Client: The target is Mini-ribonuclease 3 from Bacillota: MRTYSPITLAFVGDAVYELLVRQYIAQHMNAPANKLHLKAVERVCCTFQSQAFARIEPVLTQEEADVFRRGRNSSTQRVPKHAKPVEYRRATGVEALFGYLYLKGDNQRIEELFARMMEDEGKTDSDSAQEKDNAQSHE

The starting nanobody is: EVQLVESGGGLVQPGGSLTLSCAASGFVISVSVMAWYRQAPGKKRELVAFIKIGGSTNYMDSVKGRFTISRDNAKNSVYLQMNSLRAEDTAVYYCAAQRLLTPGLSWGQGTLVTVSS

Consultant: Every structure and binding change discussed here is a computational prediction rather than a measurement.

Client: Numbering sequentially along each chain, what does L100V in the binder's CDR3 do?

Consultant: Computed binding goes down sharply. Leu100 rests against the target's Leu20, Gln23 and Phe114, whereas the valine candidate has no reliable placement. Valine is also hydrophobic, but may be too short for this patch.

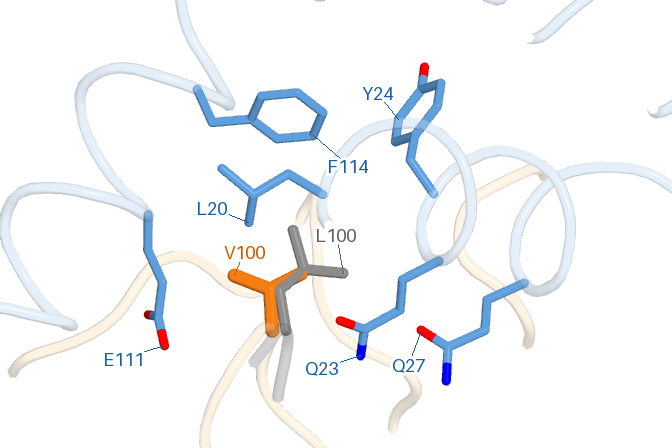
L100V near target Leu20, Gln23 and Phe114, with the old side chain gray, the new one orange and target residues blue. In every panel, a dashed line is a polar contact in that particular model; the description keeps to bonds found in a majority of the models.

Client: What about T102V with G104A, also in CDR3?

Consultant: This candidate is a better predicted binder, and both mutations carry forward. Position 102 still only grazes target Asn107, and 104 makes no lasting contact, but binder Leu100 gains a backbone hydrogen bond to Asn107. The loop may settle differently, though neither mutation can be credited alone.

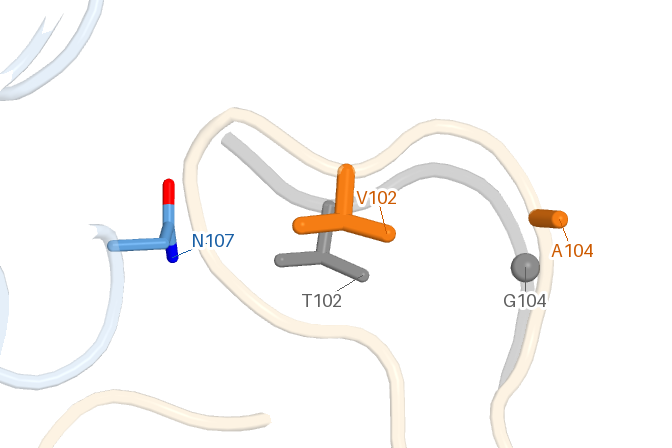
T102V and G104A with target Asn107.

Client: And R99K in the same loop?

Consultant: It is predicted to be very harmful. Arg99 forms a salt bridge with target Glu111 and a backbone hydrogen bond to target Gln23; with lysine, no dependable complex emerges. The charge is unchanged, so arginine's reach or broad guanidinium group probably matters.

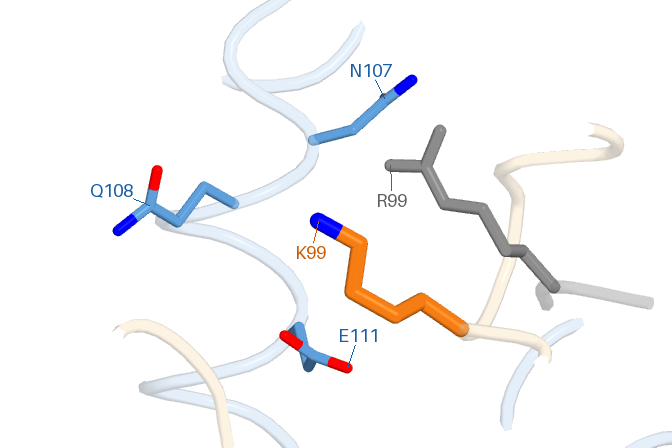
R99K beside target Asn107, Gln108 and Glu111.

Client: How does S30T in CDR1 fare with G54L in CDR2?

Consultant: Computed binding drops steeply. Ser30 only brushes target Ala115, and Gly54 target Gln27 and His28, yet the candidate cannot be placed with confidence. Leucine might crowd the CDR2 turn, but threonine could contribute too.

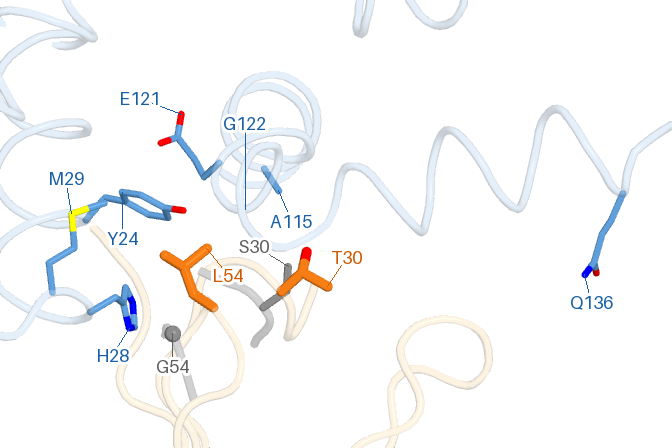
G54L and S30T with target Tyr24, His28, Met29 and Ala115.

Client: What happens with I29F in CDR1 and I53S in CDR2?

Consultant: Computed binding goes up, making this the best design so far. Position 29 has no stable target contact either way. Ile53 lies against target Tyr24, Gln27 and His28; serine keeps its backbone pairing with Gln27 and adds hydrogen bonds to that residue's backbone and to His28. Binder Lys52 gains bonds to the backbone of target Ala26 and Met29, while binder Val31 loses contact with target Glu111. The richer polar network plausibly helps, although the mutations are not separated.

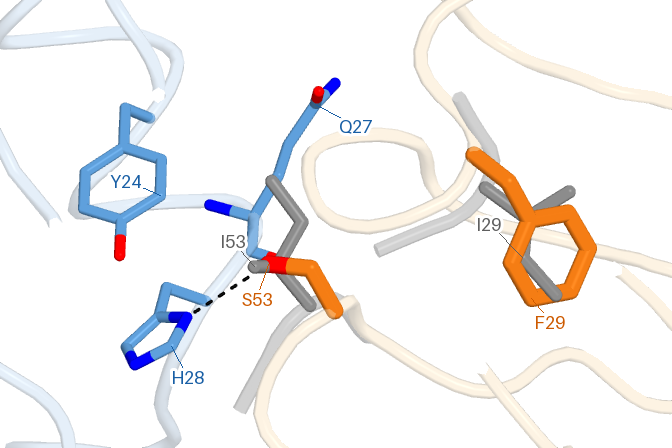
I53S and I29F with target Tyr24, Gln27 and His28, the old binder overlaid on the new pose.

Client: And S53G with Q98N in CDR3?

Consultant: The pair is predicted to be highly damaging. Ser53 hydrogen-bonds to target Gln27 and His28, and binder Gln98 also bonds to Gln27. Removing the hydroxyl and shortening the amide side chain may undo that network, and no trustworthy pose remains.

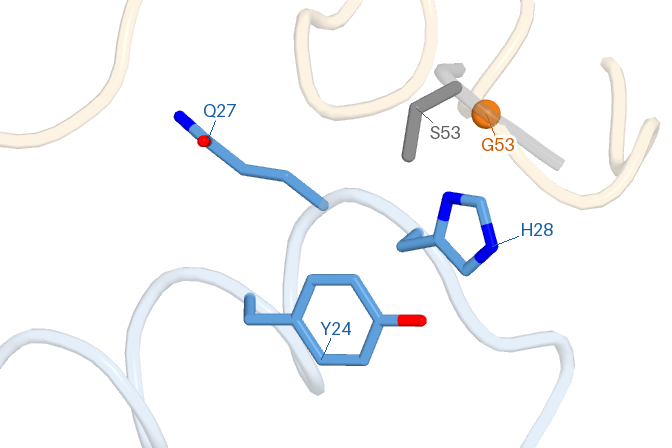
S53G near target Tyr24, Gln27 and His28.

Client: What of G26Y in CDR1 plus L100K?

Consultant: That gives a far poorer predicted binder, with no settled placement. Gly26 merely skirts target Gln108, but Leu100 nestles among target Leu20, Gln23, Tyr24 and Phe114. A charge in that largely hydrophobic patch is a likely problem, though tyrosine may share the blame.

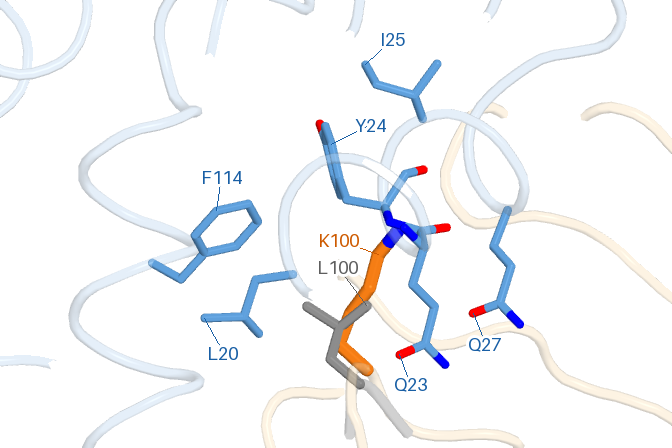
L100K overlaid on the earlier pose, near target Leu20, Tyr24 and Phe114.

Client: How about K52N in CDR2?

Consultant: Computed binding goes down. Lys52 hydrogen-bonds to target Asn30 and the backbone of Ala26 and Met29. The shorter asparagine engages only target Gln27, and binder Gly54 loses its backbone pairing with target His28. Lysine's length seems to let it span the helix end and adjoining loop.

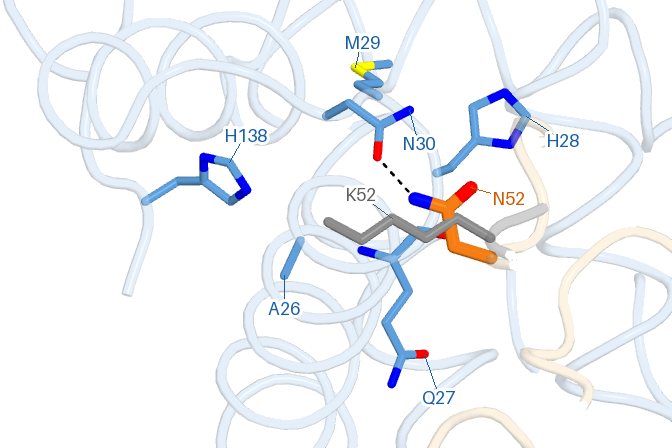
K52N with target Ala26 through Asn30.

Client: And V28A in CDR1 with G55D in CDR2?

Consultant: Together they are predicted to be very harmful. Val28 touches target Glu111 and Glu112, with a backbone hydrogen bond to Glu111; alanine keeps only the packing against Glu111. Binder Leu100 also loses its bond to target Asn107. Position 55 stays marginal to target His28, so the lost contacts may explain the result, without clearing aspartate.

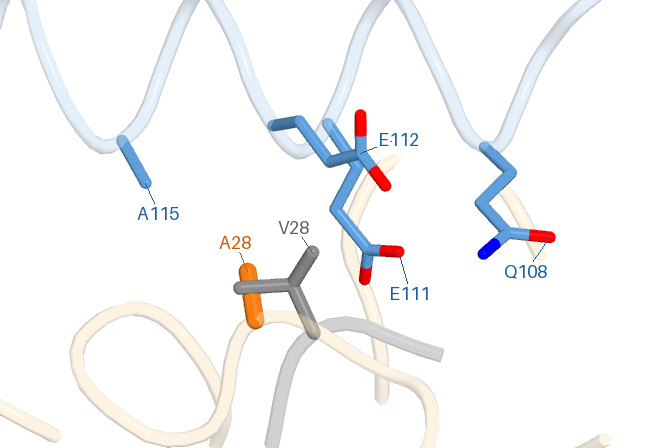
V28A near target Gln108, Glu111, Glu112 and Ala115.

Client: What does S53F do?

Consultant: Computed binding falls a long way, and the complex becomes uncertain. Phenylalanine cannot make serine's side-chain hydrogen bonds to target Gln27 and His28. Since the earlier isoleucine does fit here, the ring's bulk is probably an additional problem.

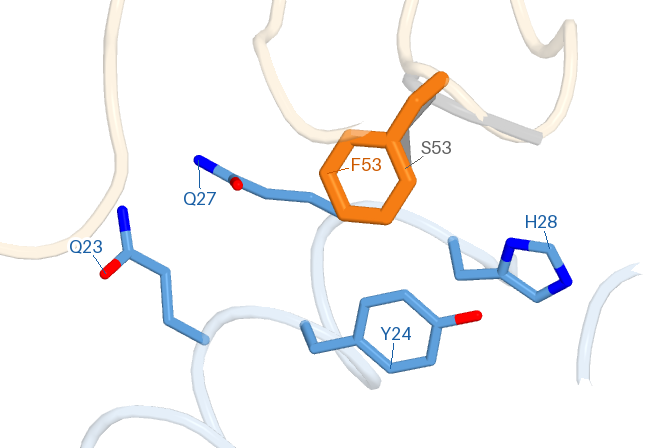
S53F beside target Gln23, Tyr24, Gln27 and His28.

Client: And S53R with G54V?

Consultant: This is a much poorer predicted binder, lacking a reliable pose. Ser53 and Gly54 pair their backbones with target Gln27 and His28, respectively. Larger side chains may prevent that close approach.

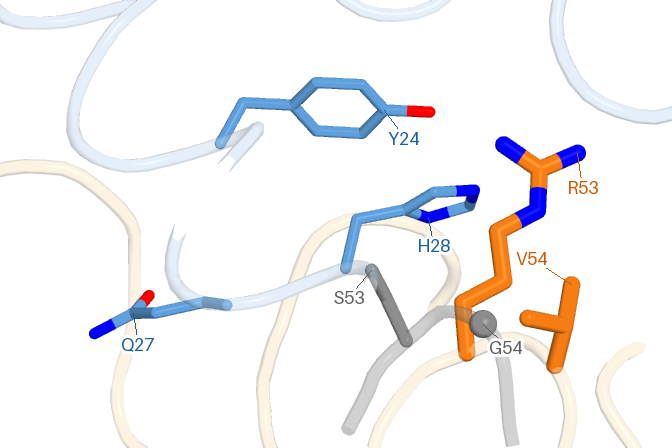
S53R and G54V overlaid on the earlier pose, with target Tyr24, Gln27 and His28.

Client: What about L100K with V102S?

Consultant: The combination is predicted to be severely damaging, with no convincing complex. Val102 has only glancing contact with target Asn107, while Leu100 occupies the hydrophobic patch. Both candidates containing Lys100 fare alike, which points toward lysine without isolating it.

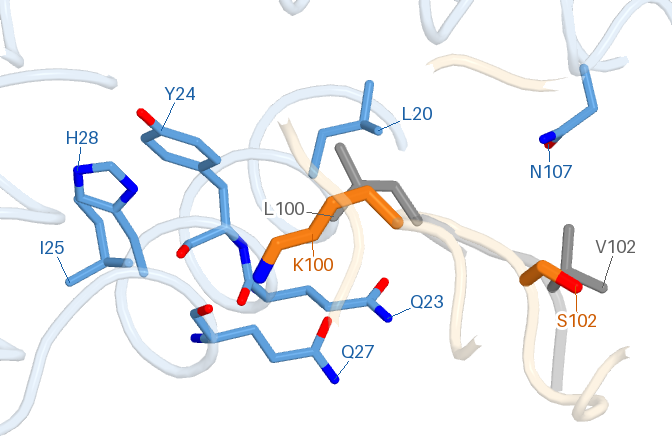
L100K and V102S overlaid on the earlier pose, near target Leu20, Tyr24 and Asn107.

Client: How does G26H fare with S56M in CDR2?

Consultant: Computed binding goes down greatly. His26, like glycine, hardly reaches target Gln108. Ser56 skims target Met29 and Asn30, and methionine settles against Asn30. These contacts do not explain the loss.

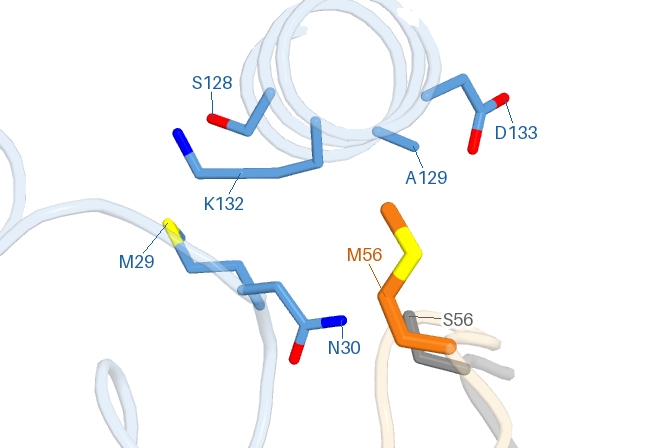
S56M near target Met29 and Asn30.

Client: And V28I with S56R?

Consultant: They make a far poorer predicted binder that cannot be positioned reliably. Val28 sits against target Glu111 and Glu112, and Ser56 at the edge of target Met29 and Asn30. Either larger replacement might crowd its site.

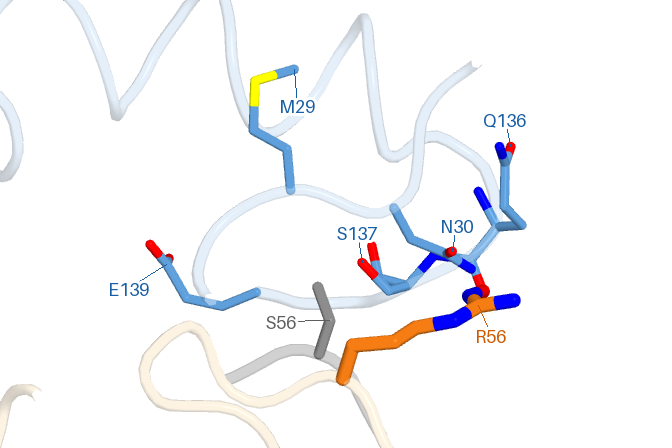
S56R near target Met29 and Asn30.

Client: What does S56P do?

Consultant: It is predicted to be helpful and joins the best design so far. Serine's faint contact with target Met29 and Asn30 becomes packing against both. Proline's compact ring may suit this loop while also stiffening CDR2.

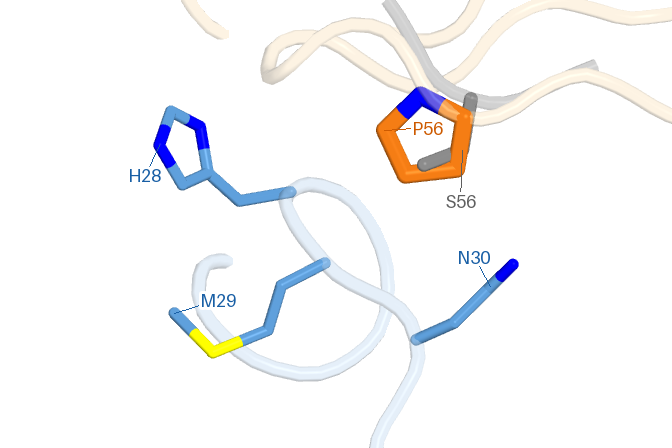
S56P with target His28, Met29 and Asn30.

Client: And R99K with L101T in CDR3?

Consultant: Computed binding goes down heavily. Lys99 still touches target Glu111 but lacks arginine's salt bridge. Leu101 lies against target Leu19, Leu20 and Ile110, whereas threonine meets Asn107 and hydrogen-bonds to Glu111. Both positions lose backbone bonds to target Gln23, and binder Leu100 switches its bond from Asn107 to Gln23. The new polar contacts apparently cannot replace the salt bridge and hydrophobic packing.

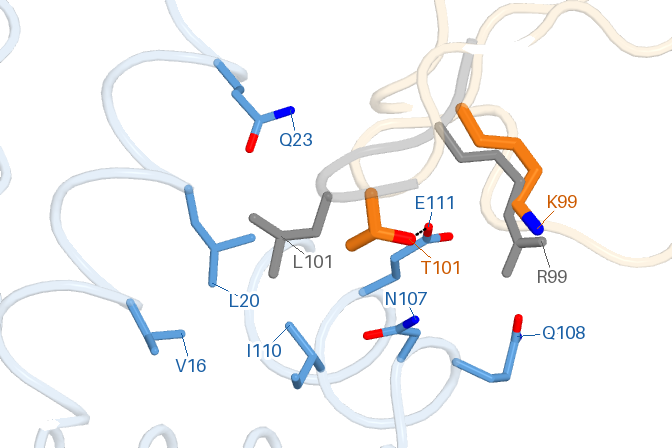
L101T and R99K with target Leu20, Gln23, Asn107, Ile110 and Glu111.

Client: Which design is best overall?

Consultant: The one carrying I29F, I53S, S56P, T102V and G104A, a far better predicted binder than the start: EVQLVESGGGLVQPGGSLTLSCAASGFVFSVSVMAWYRQAPGKKRELVAFIKSGGPTNYMDSVKGRFTISRDNAKNSVYLQMNSLRAEDTAVYYCAAQRLLVPALSWGQGTLVTVSS

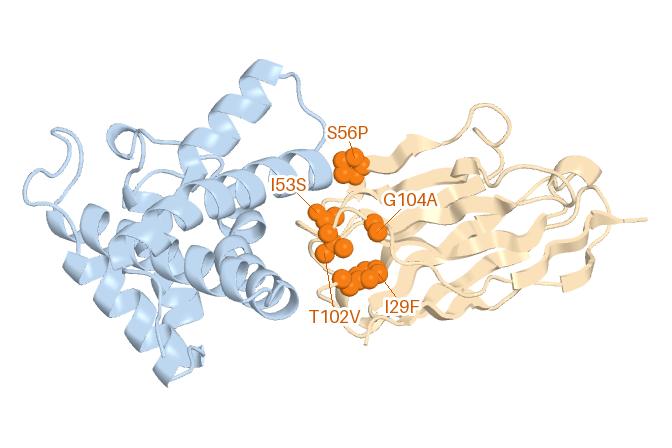
The final complex, with the target pale blue, the binder pale orange and side chains that differ from the start as orange spheres.

Client: What does this target want from a binder?

Consultant: In CDR3, the predictions favor arginine at 99 for a salt bridge to target Glu111, and leucines at 100 and 101 against the helical patch of target Leu19, Leu20, Tyr24, Ile110 and Phe114. In CDR2, they favor a long lysine at 52, a small hydrogen-bonding serine at 53, glycine at 54 and proline at 56, together following target Ala26 through Asn30. CDR1 valines at 28, 31 and 33 add packing against the helices.

They disfavor lysine at 99, valine at 100, asparagine at 52 and an aromatic ring at 53. Less certainly, because the mutations come in pairs, they also argue against charge at 100, a polar residue at 101, bulk at 54, long side chains at 56 and resizing Val28.